# A minibinder for a Penicillium PPPDE domain-containing protein

The target is a PPPDE domain-containing protein from Penicillium.

Target sequence: MYLSELPISDAPVNRGSTPGSPPTDTYQLFLALYHRGELSLGDYRLRLGFSAYHWAILVFDTQRDRYYAYDVTDGSSPDPVVRRDLNPDFQWTYRVKNYVHPESCDSLLIRMAIGEVSDGIGPETIKMLLQSVQLPVKSAYPPQNCVNWIRAVLHKLRFHGYARNLHNIEMTIDRALAYADLRMSDPVNSVAIVDHLGNELLPSTRMK

Starting binder sequence: MILFSESFEKIPKIERKLIILFIKILNMMIKAGASKEEIEKAAKRGSNVLPSEEAKKEFLKQLKEQGIID

In silico complex, binder last:
């Protein structure tokens, strides 16, 4: 039923009431920024603004000490089996990665806590919710990118009560940019994991 | 460029670092030929990011002393 053919089903599509996660599990949500190498530096950073970084949502499984990552990308998608690019037109696509390890990602700069979910709400619920957010429109004016998608995602997460501390989404985005900039300029003496106000979170909230 | 004062030292460490960073970015924008309107918008964004009123005041003071804003 769910795998090969969606039936002409009279069952509601409300899978939010039966999430894929056990009710006792707790997940922390983060807004995450990744550097783009030289595009995040100097004159490129000034010209690119928010898009000087790559923006994503991370969901941290506090019980299993592992992350899920959610973003959009217009980049190449080479397939080594087919030996061609599956995204030759650079269309925006929704991407989900399971069991990522931030400690092994050299480009990750900052994780800003935006909320927490539990009681059967978890990575699958977040995956489905974020899948419903409109992708950046390639021909739009003004131009759209992953930051447009992130704004819409933050609004949707707040609307569903998953990011309750987000009182000002534009300030949150501005603050995340500032902390990423600080990480780029002073990686040794800067904070990698912060709450929504920019206060350092305890080391026990970091993934190894 | 930034003169440390007693009021600056009372500002939380992270906000002091942000003030220094924002001033550096604004000076880079000026050197790159950013308009007065662009500079003022970026300064307002920096001020809004700073959680404490003491940090906002010190940031604004430094910007005026350095001629970055009026």
């Amino acid at each position: 039923m769910y795998l090969s053919e969606l039936p002409i089903s009279d069952a509601p599509v409300n899978r939010g009431s039966t999430p894929g996660s056990p009710p006792t599990d707790t997940y922390q949500l983060f807004l995450a920024l990744y550097h783009r190498g030289e595009l995040s530096l100097g004159d490129y950073r000034l010209r690119l603004g928010f898009s000087a970084y790559h923006w994503a949502i991370l969901v941290f499984d506090t019980q299993r000490d592992r992350y899920y990552a959610y973003d959009v990308t217009d980049g190449s998608s080479p397939d080594p089996v087919v030996r061609r690019d599956l995204n030759p037109d650079f269309q925006w696509t929704y991407r989900v990665k399971n069991y990522v390890h931030p400690e092994s990602c050299d480009s990750l700069l900052i994780r800003m806590a935006i909320g927490e979910v539990s009681d059967g709400i978890g990575p699958e619920t977040i995956k489905m919710l974020l899948q419903s957010v409109q992708l950046p429109v390639k021909s739009a004016y003004p131009p759209q990118n992953c930051v447009n998608w992130i704004r819409a995602v933050l609004h949707k997460l707040r609307f569903h009560g998953y990011a309750r501390n987000l009182h000002n989404i534009e300030m949150t985005i501005d603050r995340a940019l500032a902390y990423a900039d600080l990480r780029m300029s002073d990686p040794v003496n800067s904070v990698a994991i912060v709450d929504h106000l920019g206060n350092e979170l305890l080391p026990s909230t970091r993934m190894k | 460029m930034i003169l440390f004062s007693e009021s600056f030292e009372k500002i939380p460490k992270i906000e002091r670092k942000l003030i220094i960073l924002f001033i550096k970015i604004l000076n880079m924008m000026i050197k790159a030929g950013a308009s007065k309107e662009e500079i003022e918008k970026a300064a307002k964004r920096g001020s809004n990011v700073l959680p404490s009123e003491e940090a906002k005041k010190e940031f604004l003071k430094q910007l005026k002393e350095q001629g970055i804003i009026d």

All structures and binding effects described here are computed, not measured.

## Helices 1 and 2 along the target's D174–N189 stretch

The first trial makes F22V/R45D in the starting design, the initial baseline. Binder F22, in helix 1, rests on target A178, while binder R45, in helix 2, forms a salt bridge with target D174. The pair makes the predicted interaction much weaker, and no reliable bound structure emerges. Aspartate may repel D174 and valine may fall short of A178, but these effects cannot be separated.

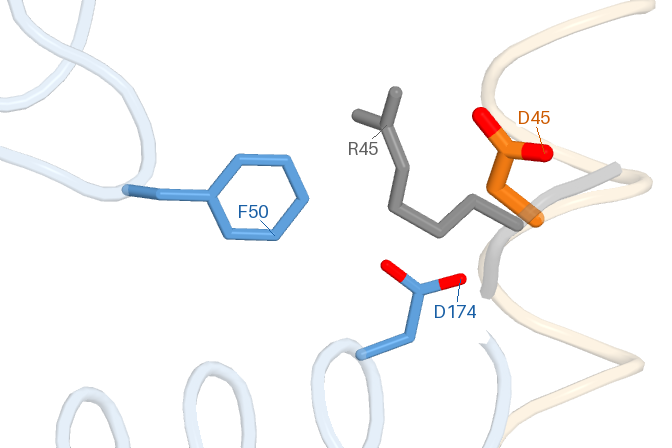
R45D near target F50 and D174, with the old side chain gray, the new one orange and target residues blue. Here and below, any dashes link polar atoms that lie close in one sampled model; the text counts only contacts that most of the models share.

K17H/L18I alters helix 1, where K17 touches target L182, pairs with D186 and hydrogen-bonds to the N189 backbone, and L18 lies against target A178 and Y179. The modeled change appears to impair binding. H17 touches L182 and N189 without those polar bonds, while I18 adds L182 to leucine's partners. Isoleucine's branching may fit less well, though the contacts do not settle the cause.

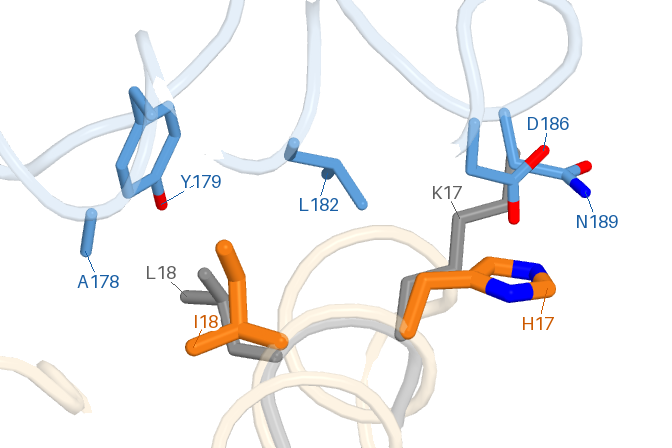
K17H/L18I beside target A178, Y179, L182, D186 and N189.

## The interface edges and helix 2

A32M/P51T changes A32 in helix 1, which grazes target L46, and the loop residue P51, which grazes target R175 and L197. Predicted binding is better than the baseline's, and both mutations are kept. M32 packs against target D43 and L46, while T51 only brushes R175. Methionine's reach plausibly adds buried surface, although neither mutation is tested alone.

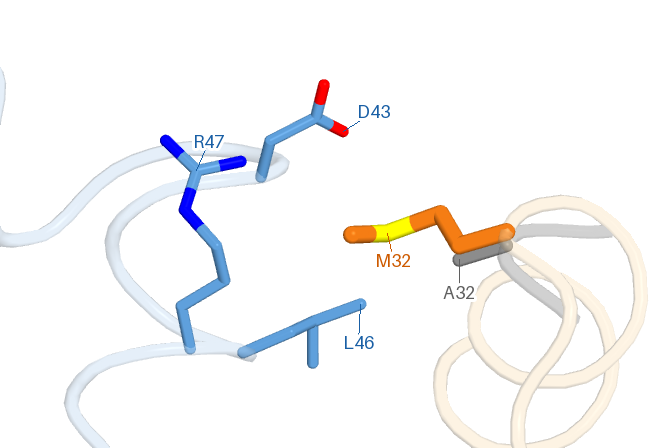
A32M beside target D43, L46 and R47.

R45L/V49K replaces helix 2 residues that both lie against target D174; V49 also contacts target R175 and hydrogen-bonds to it through the backbone. Relative to the baseline, the computed interaction is far weaker, with no dependable placement of the binder. Lysine may be too long for valine's site, and its charge would sit near R175.

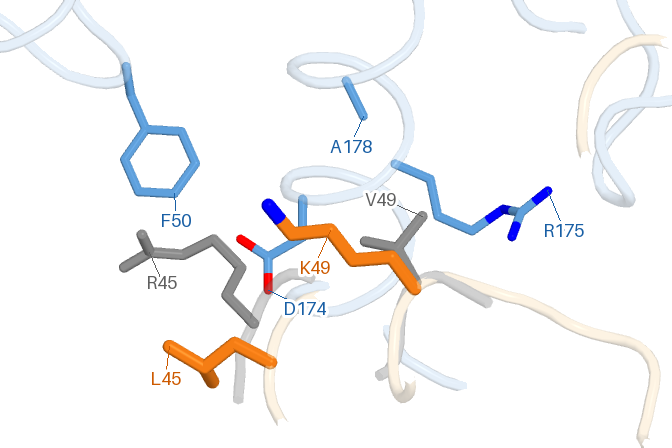
R45L/V49K near target F50, D174, R175 and A178.

## Helix 1 and its nonpolar contacts

In L18Y/F22V, the outgoing leucine contacts target A178, Y179 and L182, and the phenylalanine contacts A178. This trial appears to impair modeled binding severely, leaving the complex unresolved. Tyrosine may crowd the patch, but F22V, shared with the first trial, could also be responsible.

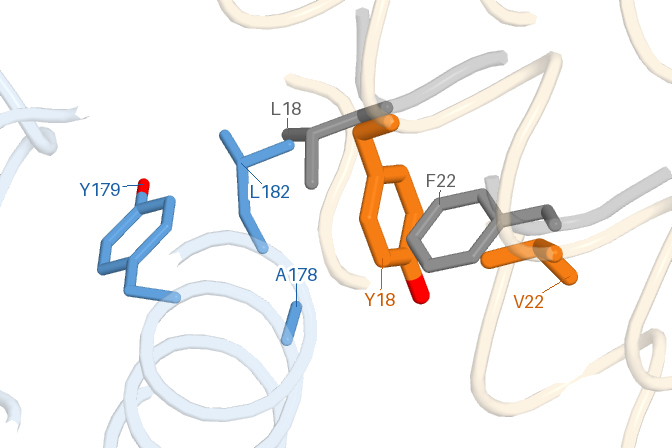
L18Y/F22V near target A178, Y179 and L182.

I14V/L21F changes I14, which leans on target Y179, and L21, which covers target D181 and L182. Binding is predicted to be far worse than the baseline's. V14 only skims target Y179, L182 and G198, while F21 retains leucine's partners and reaches target S185. The ring may be too bulky here, despite its added contact.

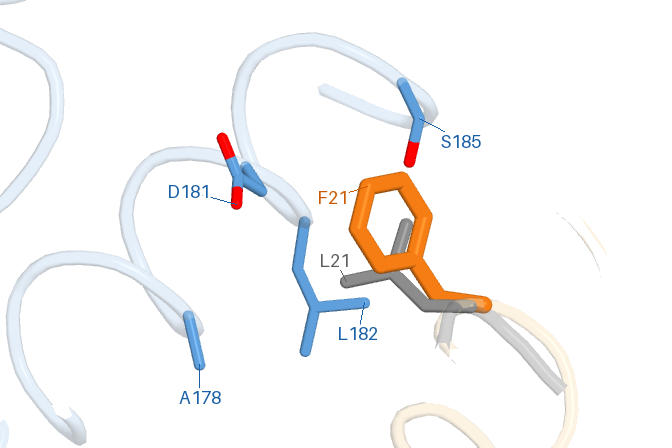
L21F beside target A178, D181, L182 and S185.

L18Q/M32L takes leucine off target A178, Y179 and L182, and methionine off target D43 and L46. The expected interaction becomes much weaker. Q18 scarcely meets Y179 and L182, L32 keeps only D43, and binder V49 loses its backbone hydrogen bond. New contacts from binder K17, R45 and V49 apparently cannot make up for the loss of nonpolar packing at both sites.

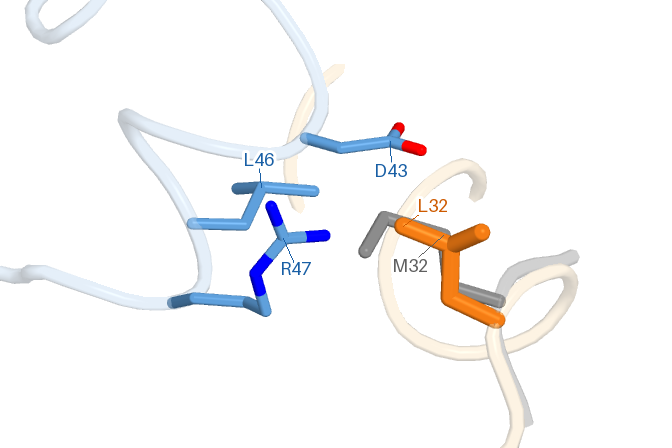
M32L beside target D43, L46 and R47.

## Target L46, D43 and D181, and sites outside the interface

I25Q/M29K modifies helix 1, where I25 lightly touches target L46 and D181, and M29 rests on L46. The modeled pair appears to enhance binding and joins the baseline. Q25 packs on L46 and hydrogen-bonds to D181, K29 retains L46, and binder I14 gains target L182. Glutamine seems suited to this mixed surface, offering carbon to the leucine and an amide to the aspartate, though the gain belongs to the pair.

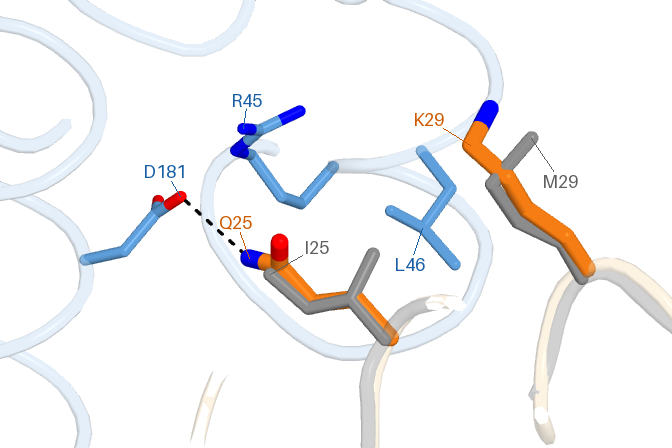
I25Q/M29K beside target R45, L46 and D181.

L3N/K10N concerns binder loop residues with no lasting target contact. Predicted binding is on par with the baseline, which stays unchanged. Neither asparagine engages the target, which likely explains the indifference.

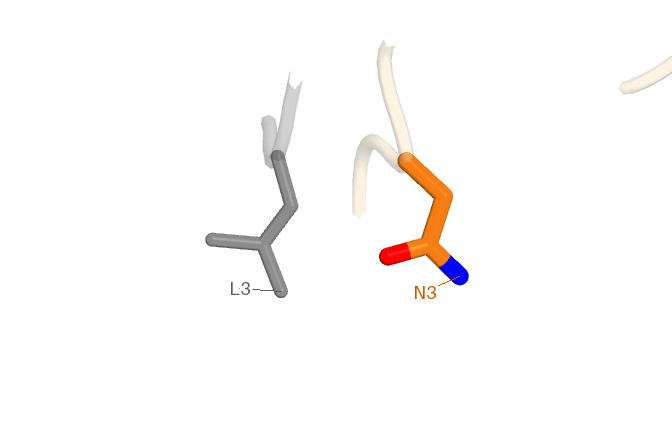
L3N, with no target residue close enough to be drawn.

M28Q/L60I changes M28, which lies on target L46, and L60, in helix 3 outside the interface. The computed interaction is neither stronger nor weaker, and the pair is not retained. Q28 keeps L46 and hydrogen-bonds to target D43, while I60 stays out of contact. An exposed hydrogen bond may do little more than replace one to water.

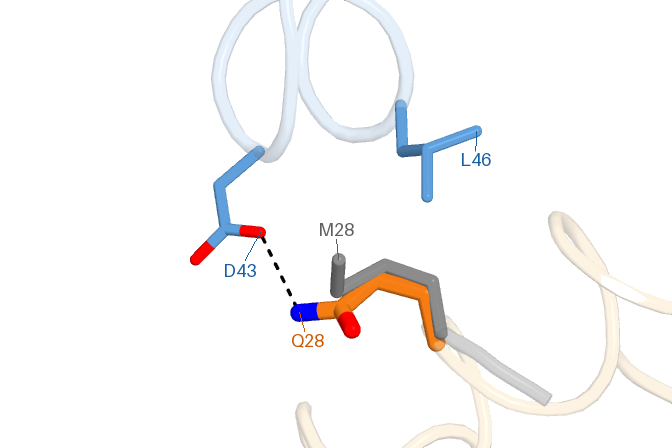
M28Q beside target D43 and L46.

## Binder position 17 and the interface rim

K17D/K29F replaces K17, which touches target L182 and bonds to the N189 backbone, and K29, which touches target L46. Modeled binding appears essentially unaffected, so the baseline stands. D17 keeps L182 without the hydrogen bond, F29 keeps L46, and binder I14 loses L182. Positive charge seems dispensable at both positions, unless opposing effects cancel.

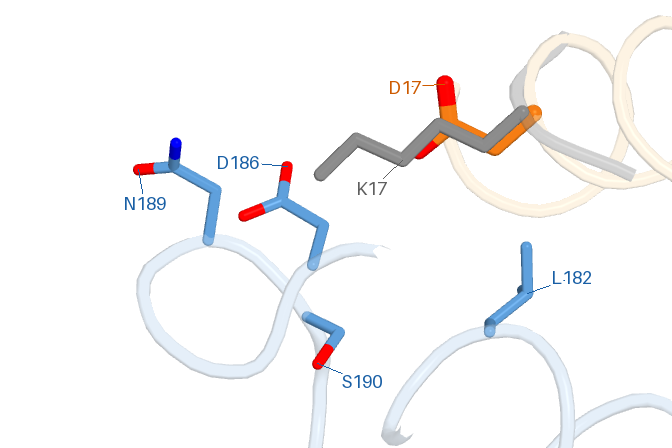
K17D near target L182, D186, N189 and S190.

K17Y/L21A changes that same K17 together with L21, the residue over target D181 and L182. Predicted binding is worse than the baseline's. Y17 contacts L182 and hydrogen-bonds to target N189, but A21 hardly reaches L182. Since position 17 tolerates even a charge reversal, the space left by leucine is the likelier cause.

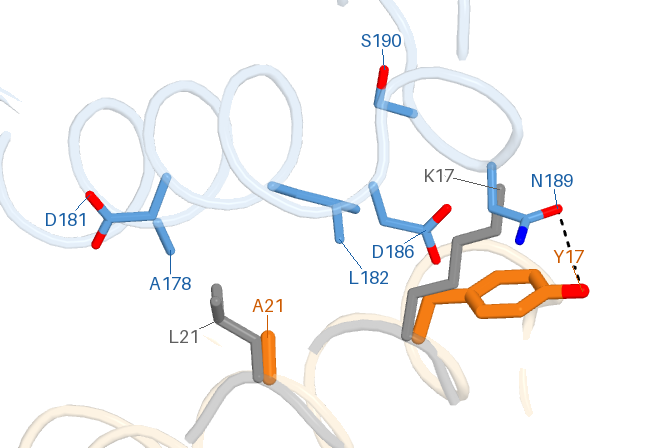
K17Y/L21A beside target D181, L182, D186 and N189.

K17R/T51S again replaces the lysine on target L182 and N189, along with the threonine that brushes target R175. The expected interaction is about as strong as before, and neither mutation is adopted. R17 keeps both partners, forms a salt bridge with target D186 and hydrogen-bonds to S190; S51 still brushes R175. Such polar bonds may be too exposed to add much.

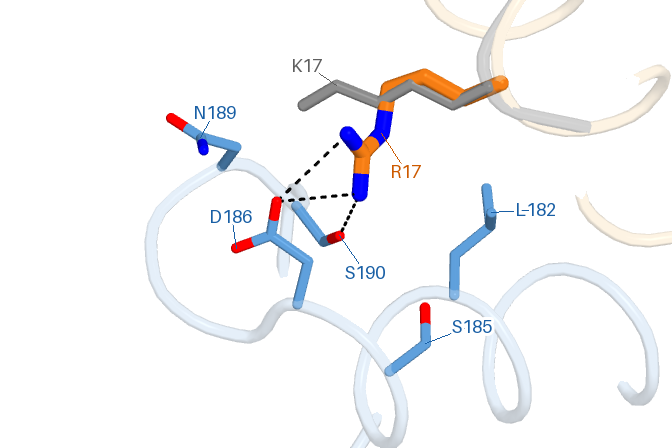
R17, from K17R, beside target L182, D186, N189 and S190.

M28R/T51Q swaps the methionine on target L46 and the threonine at the edge of target R175. Binding appears unchanged in the model, as does the baseline. R28 keeps L46 and pairs with target D43, while Q51 packs on R175 and L197 and bonds to the L197 backbone. Binder I14 loses target L182, but the contacts do not clearly explain why the additions bring no gain.

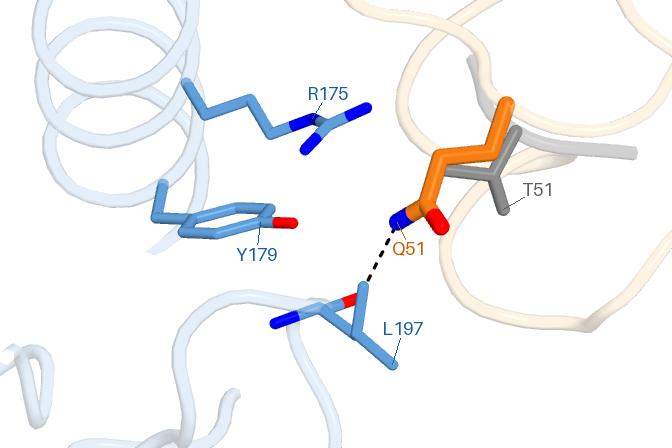
T51Q beside target R175, Y179 and L197.

## Target Y179, D174 and their neighbors

I14V/R45M changes I14, now against target Y179 and L182, and binder R45, against target D174. Predicted binding matches the baseline, which is retained. V14 makes only glancing contacts, while M45 still lies on D174. Position 45 therefore seems not to need a charge. The result also points to L21F and V49K as the likelier causes of the earlier losses with I14V/L21F and R45L/V49K.

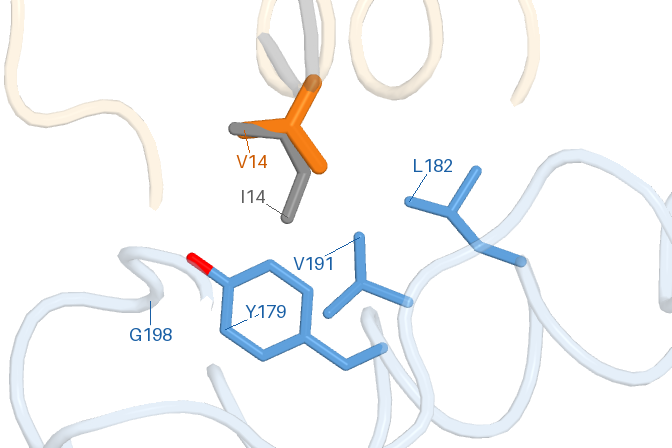
I14V near target Y179, L182, V191 and G198.

I14T/M28Q replaces the isoleucine on target Y179 and L182 and the methionine on target L46. The computed interaction is stronger, and both mutations enter the baseline. T14 retains only Y179, while Q28 again contacts L46 and hydrogen-bonds to target D43. Because M28Q made little difference alongside L60I, threonine or the combination may matter, but the contacts leave the reason unclear.

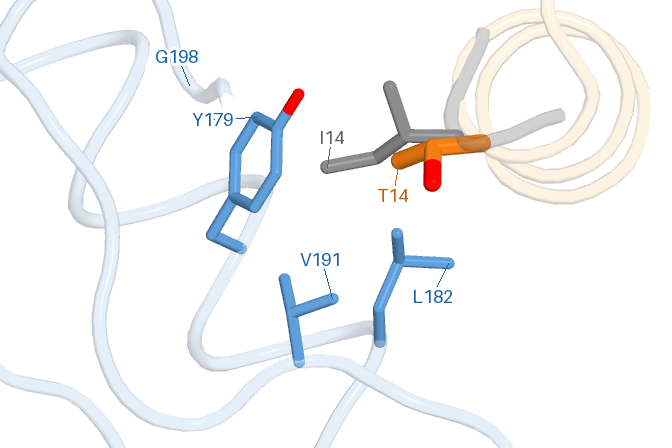
I14T beside target Y179, L182, V191 and G198.

L21P/V49F changes L21, on target D181 and L182, and V49, which contacts target D174 and bonds to R175 through the backbone. The pair appears to impair predicted binding greatly, and no credible complex results. Proline lacks the backbone NH that a helix relies on, and phenylalanine may overfill valine's site; either could suffice.

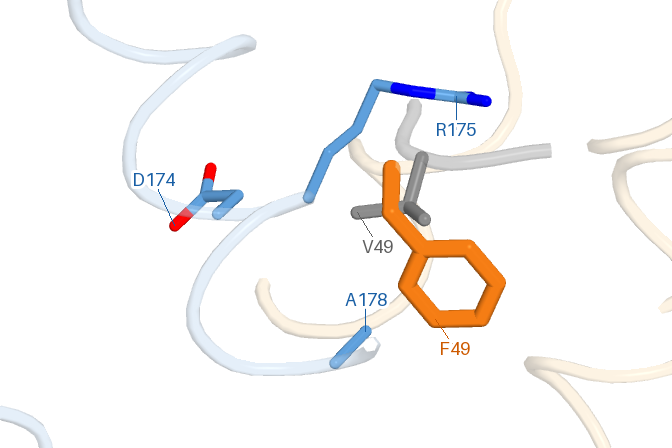
V49F near target D174, R175 and A178.

L18A/F22I trims the side chains covering target A178, with L18 also touching Y179 and L182. Expected binding is worse than the baseline's. A18 retains only L182, and I22 loses steady contact. Binder R45 now meets target F50 and E170 but approaches the like-charged R151; binder K17 loses its salt bridge to target D186, and V49 loses D174 and its backbone bond. Uncovering A178 probably lets the binder shift.

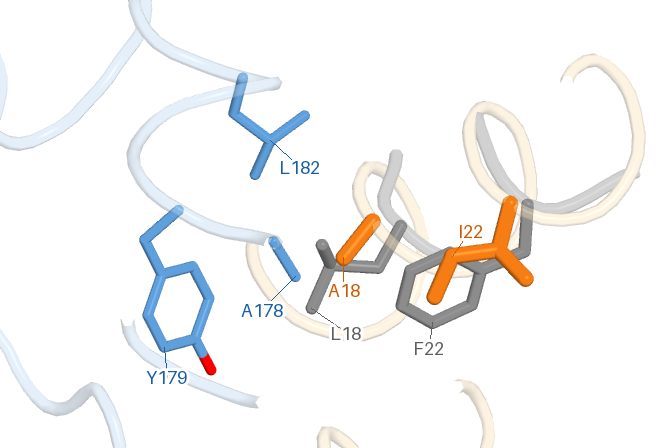
L18A/F22I beside target A178, Y179 and L182.

## What the target favors

The best design carries I14T/I25Q/M28Q/M29K/A32M/P51T. It has a confidently modeled interface and is predicted to bind far better than the starting design.

Final binder sequence: MILFSESFEKIPKTERKLIILFIKQLNQKIKMGASKEEIEKAAKRGSNVLTSEEAKKEFLKQLKEQGIID

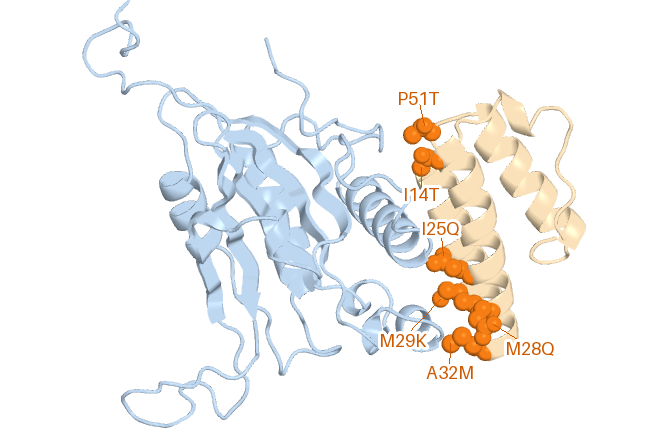
The final complex, with the target pale blue, the binder pale orange and side chains that differ from the start as orange spheres.

The predictions favor a closely fitted nonpolar center: binder L18, L21 and F22 over target A178, Y179, D181 and L182, and a compact V49 against target D174 and R175. Every trial altering one of these binder residues lowers predicted binding, though paired mutations leave individual blame uncertain.

Around target L46, the models favor long side chains: methionine at binder position 32, and glutamines at 25 and 28 that also hydrogen-bond to target D181 and D43. A small threonine suits position 14 beside target Y179. Binder positions 17, 28, 29 and 51 accept varied chemistry, and position 45 accepts arginine or methionine, but extra polar bonds do not reliably help.

The predictions argue against shrinking, enlarging or adding polarity to the central side chains, placing proline within helix 1, and, more tentatively, setting an acidic residue opposite target D174.